Substitutions in a minibinder against Centromere protein S

The starting design is a helical minibinder of 92 residues, modelled against Centromere protein S.

Target sequence: MAEGQEEHFSRTQRLKAAVHYVVGSLCQEVADDKEIDFSKQAIAAISEITFRQCESFAKDLEIFARHAKRTTINMDDVKLLARRSRSLYAHISKCSDEIAANSLEQKEKKKKKSVSGGNVSRNSDMDTVVPESKD

Starting binder: ESLFERFRRGFGDEEEMKEGLREIFRSYGYEPSEEELEEAARDAAYLSALARAALPFLERQDDDDDDGDALERLLALLGFLALFFAVYLVNN

Predicted complex (target, then binder):
């Protein structure tokens, strides 16, 4: 009876498969757009590396939030992880700035553009962790 | 008209996603149940939405002329995905 261990194993495989699928889709989009070809082995390797990075980031984010006595991850935690990669940090900083700008604009424009005004769940489509408002 | 619907226009529907996931699980040596496929499809749909949301931020409108760096753009997107999927994992 290793239910707890089996539960984690099954969840891990599910998440790996999800990452693998999306990485393959992205690789295909890049291949189509830039005339680059990815073998199945390359996609699998990229997917595995990506998933291992996800696990590492998740552990670090939990540690950061717990150390700050919070139960939620905020943008500062994300920026802290990204400090070692200049390109990633730059993209996250742009995202943070656009979120702030969108909040200001959202308060000005929502009355007209909100064809889905009753569809706002938090700030955006909420299918993304980035708290970006709806387009 | 959620982000999921915009992504689906580019990749087909949930059934197509499940088929792709089934093949991936089989490459792992595992035959998934329908429930496992549905759960994986929800995670994949969430990741796909993250990737689509991230593309505008990775367009390098900052005059960086590394157009031949499709691989570098892909790596940046994967790093972004990894980071924000990690946030998703912690919150769920």
């Amino acid at each position: 009876m290793a239910e707890g261990q089996e539960e984690h194993f099954s969840r891990t495989q599910r998440l790996k498969a999800a990452v693998h699928y999306v990485v393959g889709s992205l690789c295909q989009e890049v291949a189509d757009d830039k005339e680059i070809d990815f073998s199945k082995q390359a996609i699998a390797a990229i997917s595995e590396i990506t998933f291992r990075q996800c696990e590492s980031f998740a552990k670090d984010l939990e540690i950061f939030a717990r150390h700050a006595k919070r139960t939620t991850i905020n943008m500062d935690d994300v920026k802290l992880l990204a400090r070692r990669s200049r390109s990633l940090y730059a993209h996250i900083s742009k995202c943070s700035d656009e979120i702030a700008a969108n909040s200001l604009e959202q308060k000005e424009k929502k009355k007209k553009k909100s064809v889905s005004g009753g569809n706002v769940s938090r700030n955006s489509d909420m299918d993304t962790v980035v708290p970006e408002s709806k387009d | 008209e959620s982000l999921f619907e915009r992504f689906r226009r580019g990749f087909g529907d949930e059934e197509e996603m499940k088929e792709g996931l089934r093949e991936i699980f089989r490459s792992y040596g595992y035959e998934p149940s329908e429930e496992e496929l549905e759960e994986a499809a929800r995670d994949a749909a969430y990741l796909s939405a993250l990737a689509r949301a991230a593309l505008p931020f990775l367009e390098r409108q900052d005059d960086d002329d590394d157009d031949g760096d499709a691989l570098e753009r892909l790596l940046a997107l994967l790093g972004f995905l990894a980071l924000f999927f990690a946030v998703y994992l912690v919150n769920n």

Binder helix 2 lies along target Ala17, His20 and Tyr21. Helix 3 pairs Glu39 and Asp43 with target Arg14 and rests Leu47 on target Ala18, Val19 and Val22. Helix 4 runs across a largely nonpolar surface that includes target Leu15, Leu26, Cys54 and Phe57. All structures and effects described here are computed, not measured in experiments. Each mutant is made from, and compared with, the best design so far, called the incumbent.

1. Tyr30His + Leu47Ala + Phe85Leu ranks level with the incumbent. Ala47 only grazes target Val22, and Leu85 reduces the phenylalanine's packing on target Leu15, Val19 and Cys54 to a light touch on the last two. Binder position 30 stays off the interface. Binder Phe80 gains target His91, which may offset some of the lost packing.

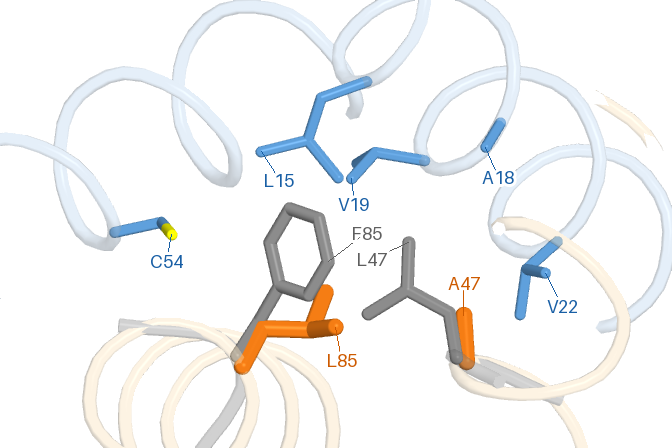
Phe85Leu and Leu47Ala near target Leu15, Val19, Val22 and Cys54, with old side chains gray, new ones orange and target residues blue. These views use one predicted model apiece and draw its polar contacts as dashes; the text goes by what most predictions agree on, which may be fewer bonds.

2. For Arg6Met + Ala49Asp, the predicted effect is neutral. Neither binder position holds a steady target contact before or after, which probably explains why the charge changes are tolerated.

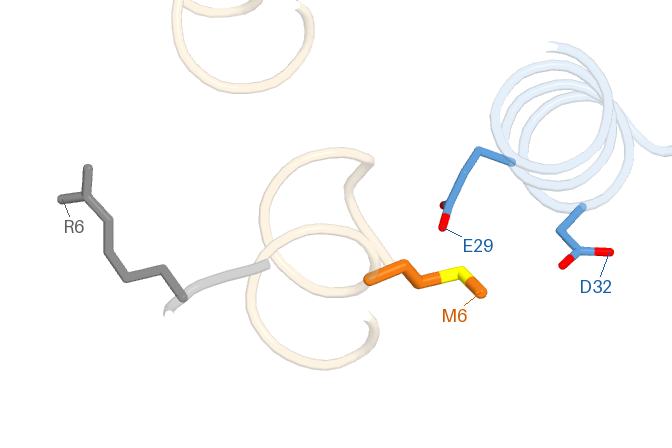
Arg6Met near target Glu29 and Asp32, with the old binder laid onto the new pose.

3. Leu50Lys + Arg52Ile + Phe57Tyr leaves the ranking essentially unchanged. Binder Phe57 packed on target Cys95 and Glu98; tyrosine lies against His91, Lys94 and Cys95 and hydrogen-bonds to Glu98. The other two substitutions make no steady contact, and binder Leu74 loses target Val30.

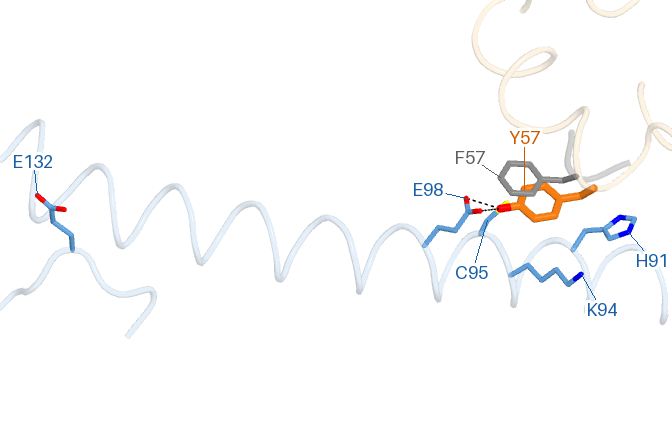
Phe57Tyr with target His91, Lys94, Cys95 and Glu98.

4. Arg52Glu is computed to be neutral. The charge reverses, but neither side chain engages the target steadily, so there is apparently little to gain or lose.

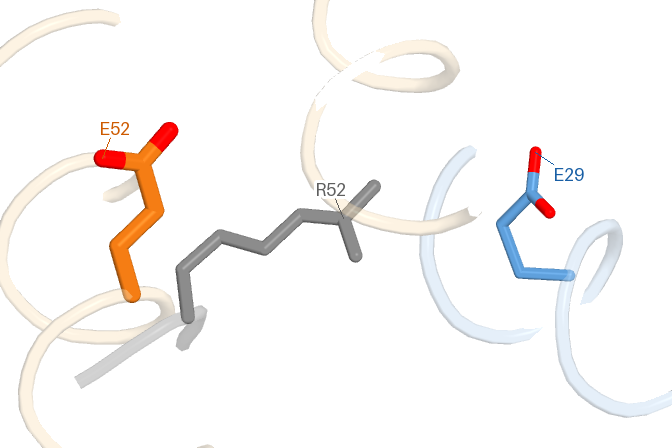
Arg52Glu near target Glu29.

5. Ile24Met + Ala40Ser + Leu78Gln ranks lower. Met24 keeps the isoleucine's partners, and Ser40 turns a faint contact into a hydrogen bond with the backbone of target Arg14. Gln78 trades packing on target Val23 for packing and a hydrogen bond at Thr50. Binder Tyr28, Leu47 and Leu74 also lose contacts. The new bonds may not repay the cost of burying polar groups, though no substitution is isolated.

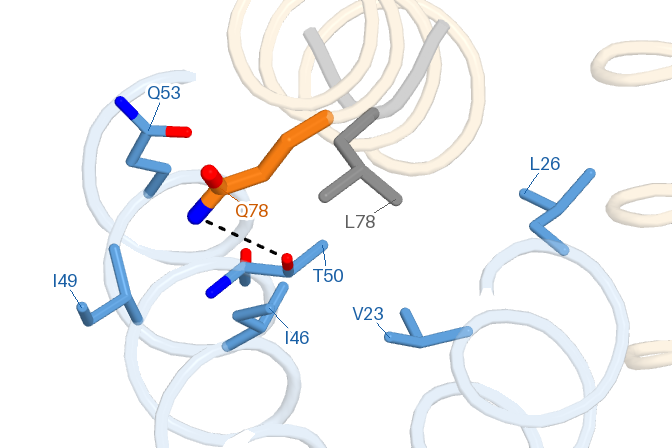
Leu78Gln with target Val23, Ile46 and Thr50.

6. Leu50Glu + Leu74Met has no clear predicted effect. Met74 keeps the leucine's contacts with target Leu26 and Val30 and adds Cys27, suggesting that either nonpolar chain fits. Binder position 50 remains without a steady partner.

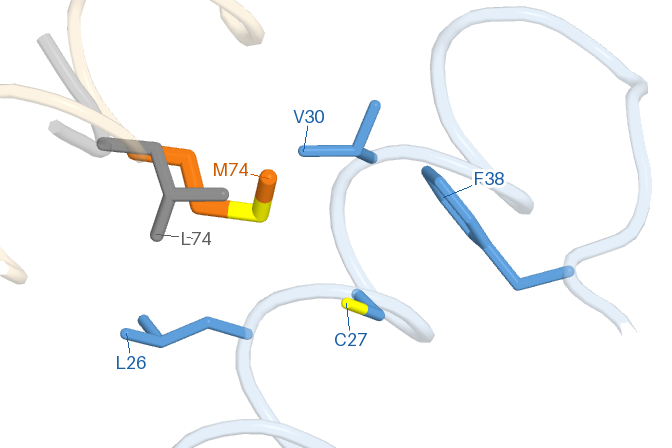
Leu74Met with target Leu26, Cys27 and Val30.

7. The predicted effect of Phe57Met + Leu83Ile is positive, and this mutant becomes the incumbent. Met57 lies on target His91, where the ring had met Cys95 and Glu98. Ile83 keeps target Phe57 and Leu81 but gives up Val78 and Ile92. The new shapes may seat better, but the contacts alone do not explain the gain.

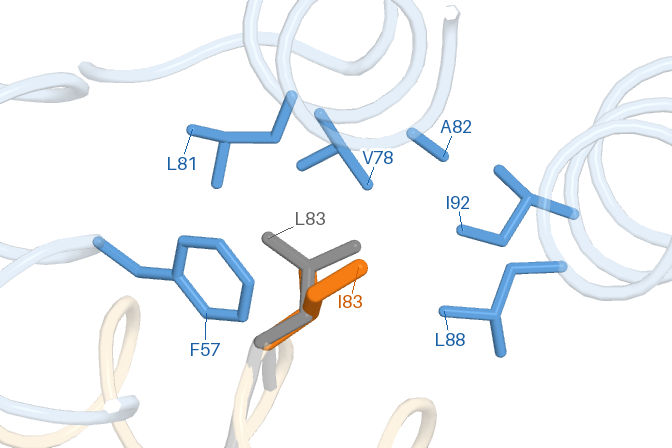
Leu83Ile with target Phe57, Val78, Leu81 and Ile92.

8. Leu50Lys is computed to be unfavorable. Neither side chain has a steady target contact. Elsewhere, the incumbent's salt bridge from binder Arg6 to target Glu29 disappears, binder Leu47 leaves target Val22, and helix 4 both gains and loses packing. Any cause is probably indirect.

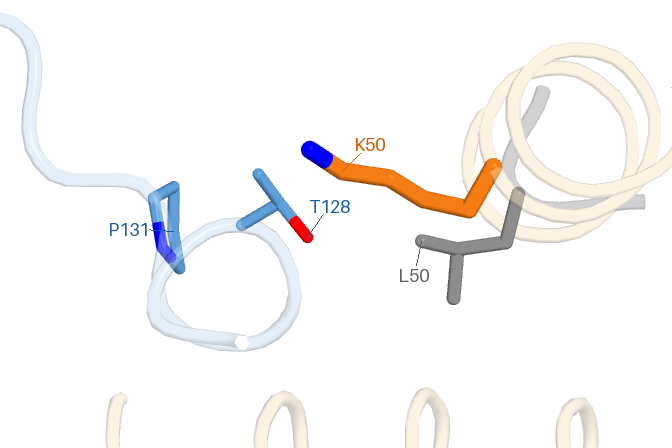
Leu50Lys near target Thr128 and Pro131, with the old binder laid onto the new pose.

9. With Leu47Phe, the ranking stays about the same. The ring covers target Val19 and Val22 as leucine did, so this nonpolar patch seems to have room for it. Binder Arg52 replaces Arg6 as the salt-bridge partner of target Glu29, and binder Ala51 replaces Phe7 on target Leu26.

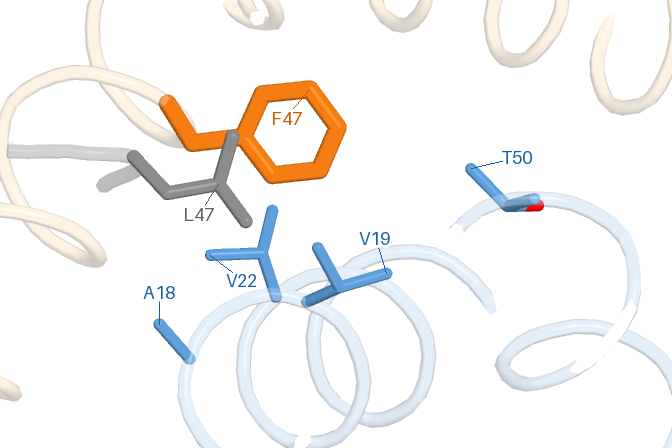
Leu47Phe with target Ala18, Val19 and Val22.

10. Ala70Pro makes no appreciable predicted difference. Proline packs on target Lys34 just as alanine did, while binder Asn92 loses a backbone hydrogen bond to target Arg11. Proline often disrupts helices, but may be tolerated this near the start of helix 4.

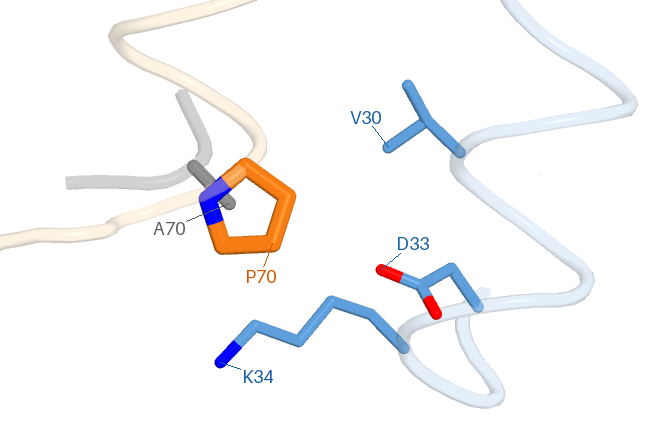
Ala70Pro with target Val30, Asp33 and Lys34.

11. Ala76Glu + Phe80Leu + Leu89Met ranks higher and is carried forward. Glu76 hydrogen-bonds to target Ser87, which alanine hardly reached. Leu80 extends the phenylalanine's contact with target Ile92 to Leu88 and His91. Met89 retains target Leu15 and Cys54, adds Phe51 and Glu55, and makes a backbone hydrogen bond to Arg11 as binder Asn92 loses its own. Fuller packing along helix 4 plausibly helps, but the credit cannot be divided.

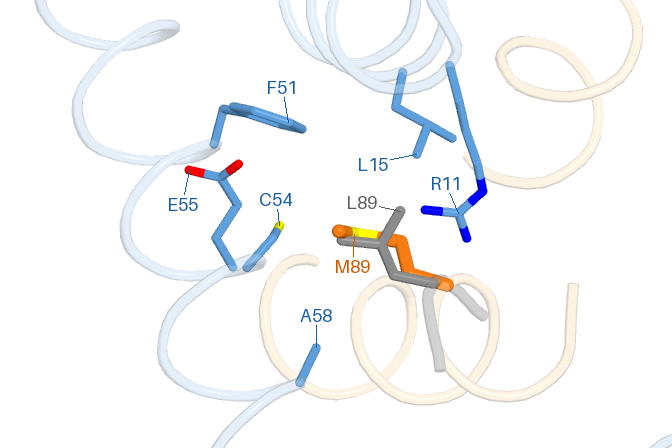
Leu89Met with target Arg11, Leu15, Phe51, Cys54 and Glu55.

12. For Ile24Gln + Tyr88Asn, the predicted effect is strongly negative. Gln24 still meets target Ala17, His20 and Tyr21, and adds a hydrogen bond to His20. Asn88 loses the tyrosine's light touch on target Leu15. These small changes do not account for so large a drop; losing nonpolar surface at either position may contribute.

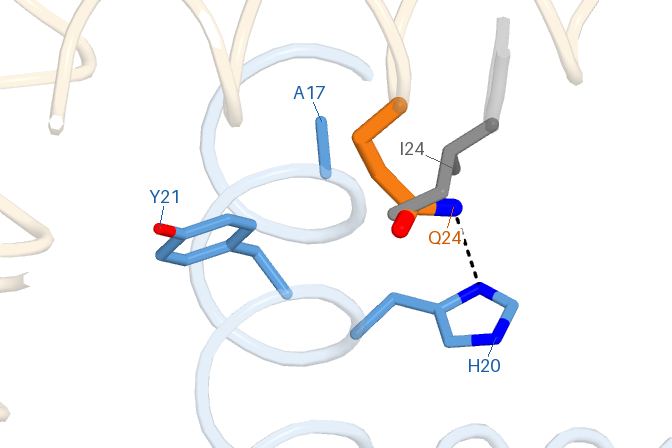
Ile24Gln with target Ala17, His20 and Tyr21.

13. Leu47Arg + Met57Ile ranks far lower. The complex has no reliable predicted pose, so new contacts cannot be described. Binder Leu47 had covered target Val19 and Val22, and Met57 had met target His91 and Cys95. A charge facing the valines is a plausible cause, though isoleucine may share the blame.

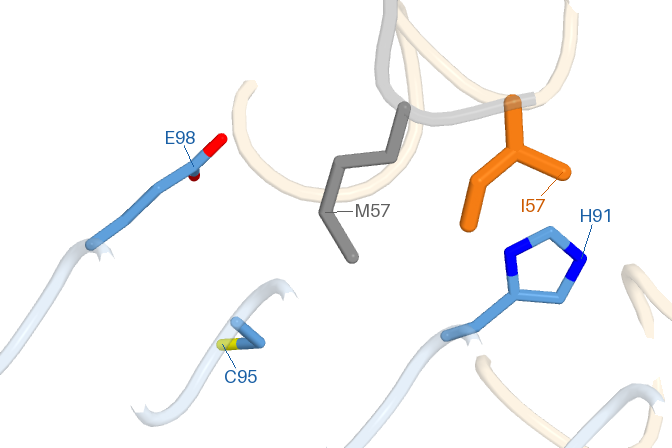
Met57Ile near target His91, Cys95 and Glu98, with the mutant laid onto the earlier design's pose.

14. Ala44Ser + Leu78Tyr + Val90Ser is computed to be unfavorable. Ser44 loosens the contact with target Ala18, and Ser90 only brushes target Ala58, Glu62 and Ile73, where valine sat firmly. Tyr78 replaces a lightly touching leucine and hydrogen-bonds to target Thr50 and the backbone of Ile49 and Thr50. Binder Leu47, Ala70 and Leu77 also lose contacts. As in mutant 5, added hydrogen bonds seem not to make up for weaker packing.

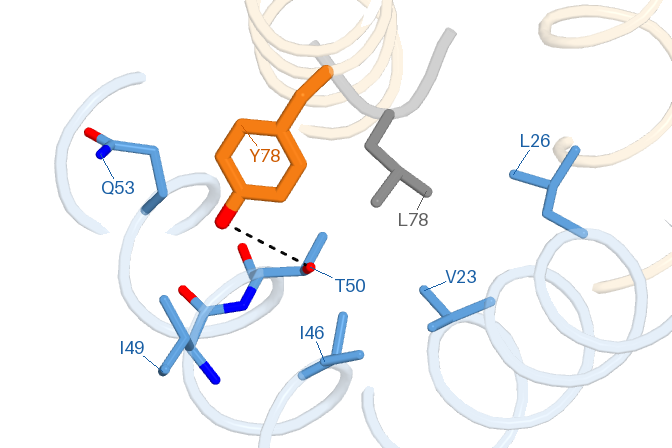
Leu78Tyr with target Val23, Ile46, Ile49 and Thr50.

15. Leu50Lys, made on the present incumbent, ranks higher and is kept. Binder position 50 still has no steady contact. Binder Glu39 regains packing on target Arg14, while binder Gln61 and Ile83 lose target His91 and Ile92. The same substitution ranked lower in mutant 8, so its effect may depend on the background or reflect variation between predictions; the contacts do not settle it.

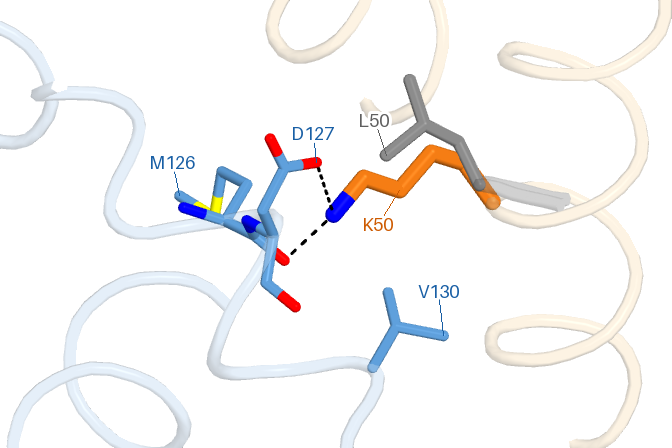
Leu50Lys near target Met126, Asp127 and Val130.

16. Leu47Phe + Pro56Arg has a large negative predicted effect. Phe47 keeps target Val19 but shifts from Val22 toward Leu15 and Ala18, and binder Phe25 and Glu39 stop packing on target Arg14. Binder position 56 has no steady contact either way. Leu47Phe alone was neutral in mutant 9, so the cause could be Arg56, the pairing or the changed background.

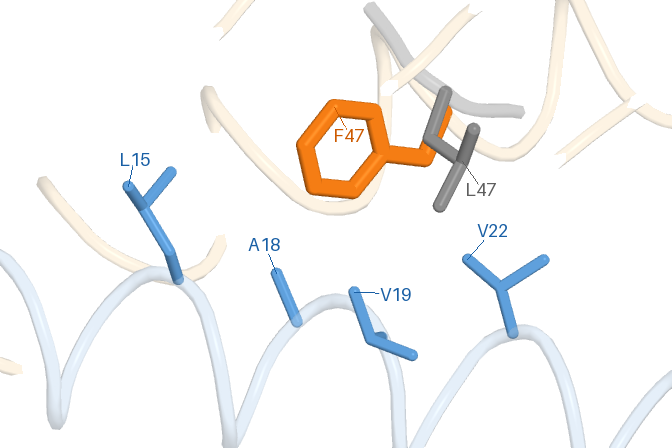
Leu47Phe with target Leu15, Ala18, Val19 and Val22.

The best design overall is mutant 15, which carries Leu50Lys + Phe57Met + Ala76Glu + Phe80Leu + Leu83Ile + Leu89Met. It ranks far higher than the start, and its interface is predicted with confidence.

Final binder: ESLFERFRRGFGDEEEMKEGLREIFRSYGYEPSEEELEEAARDAAYLSAKARAALPMLERQDDDDDDGDALERLLELLGLLAIFFAVYMVNN

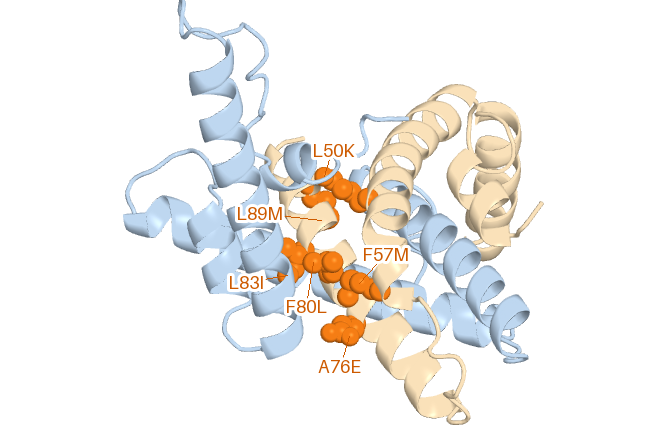
The final complex, with the target pale blue, the binder pale orange and side chains that differ from the start as orange spheres.

Against this target, the predictions favor broad nonpolar coverage from binder helix 4. Leu74 and Leu77 cover target Leu26, Leu80 meets target Leu88 and Ile92, and Ile83 meets target Phe57 and Leu81. Small Ala82 and Ala86 sit against target Cys54 and Phe57, while Phe85 and Met89 cover target Leu15 and Cys54, and Val90 reaches target Ala58 and Ile73. Both gains involving this helix include exchanges of one nonpolar shape for another. The bond from binder Glu76 to target Ser87 does not persist in the final model.

On helices 2 and 3, the favored design keeps nonpolar Met17, Leu21, Ile24 and Phe25 along the stretch from target Arg14 to Tyr21, Leu47 on target Val19 and Val22, and Met57 on target His91. Its polar anchors are binder Glu39 and Asp43 at target Arg14, and binder Tyr28 at target His20.

The predictions disfavor mutants that put a charge at binder position 47 or polar groups at 24, 44, 78, 88 and 90, even where hydrogen bonds form. Each of these came with other substitutions, so the warnings apply to the combinations. Lys50 offers no general rule, since its predicted effect runs both ways.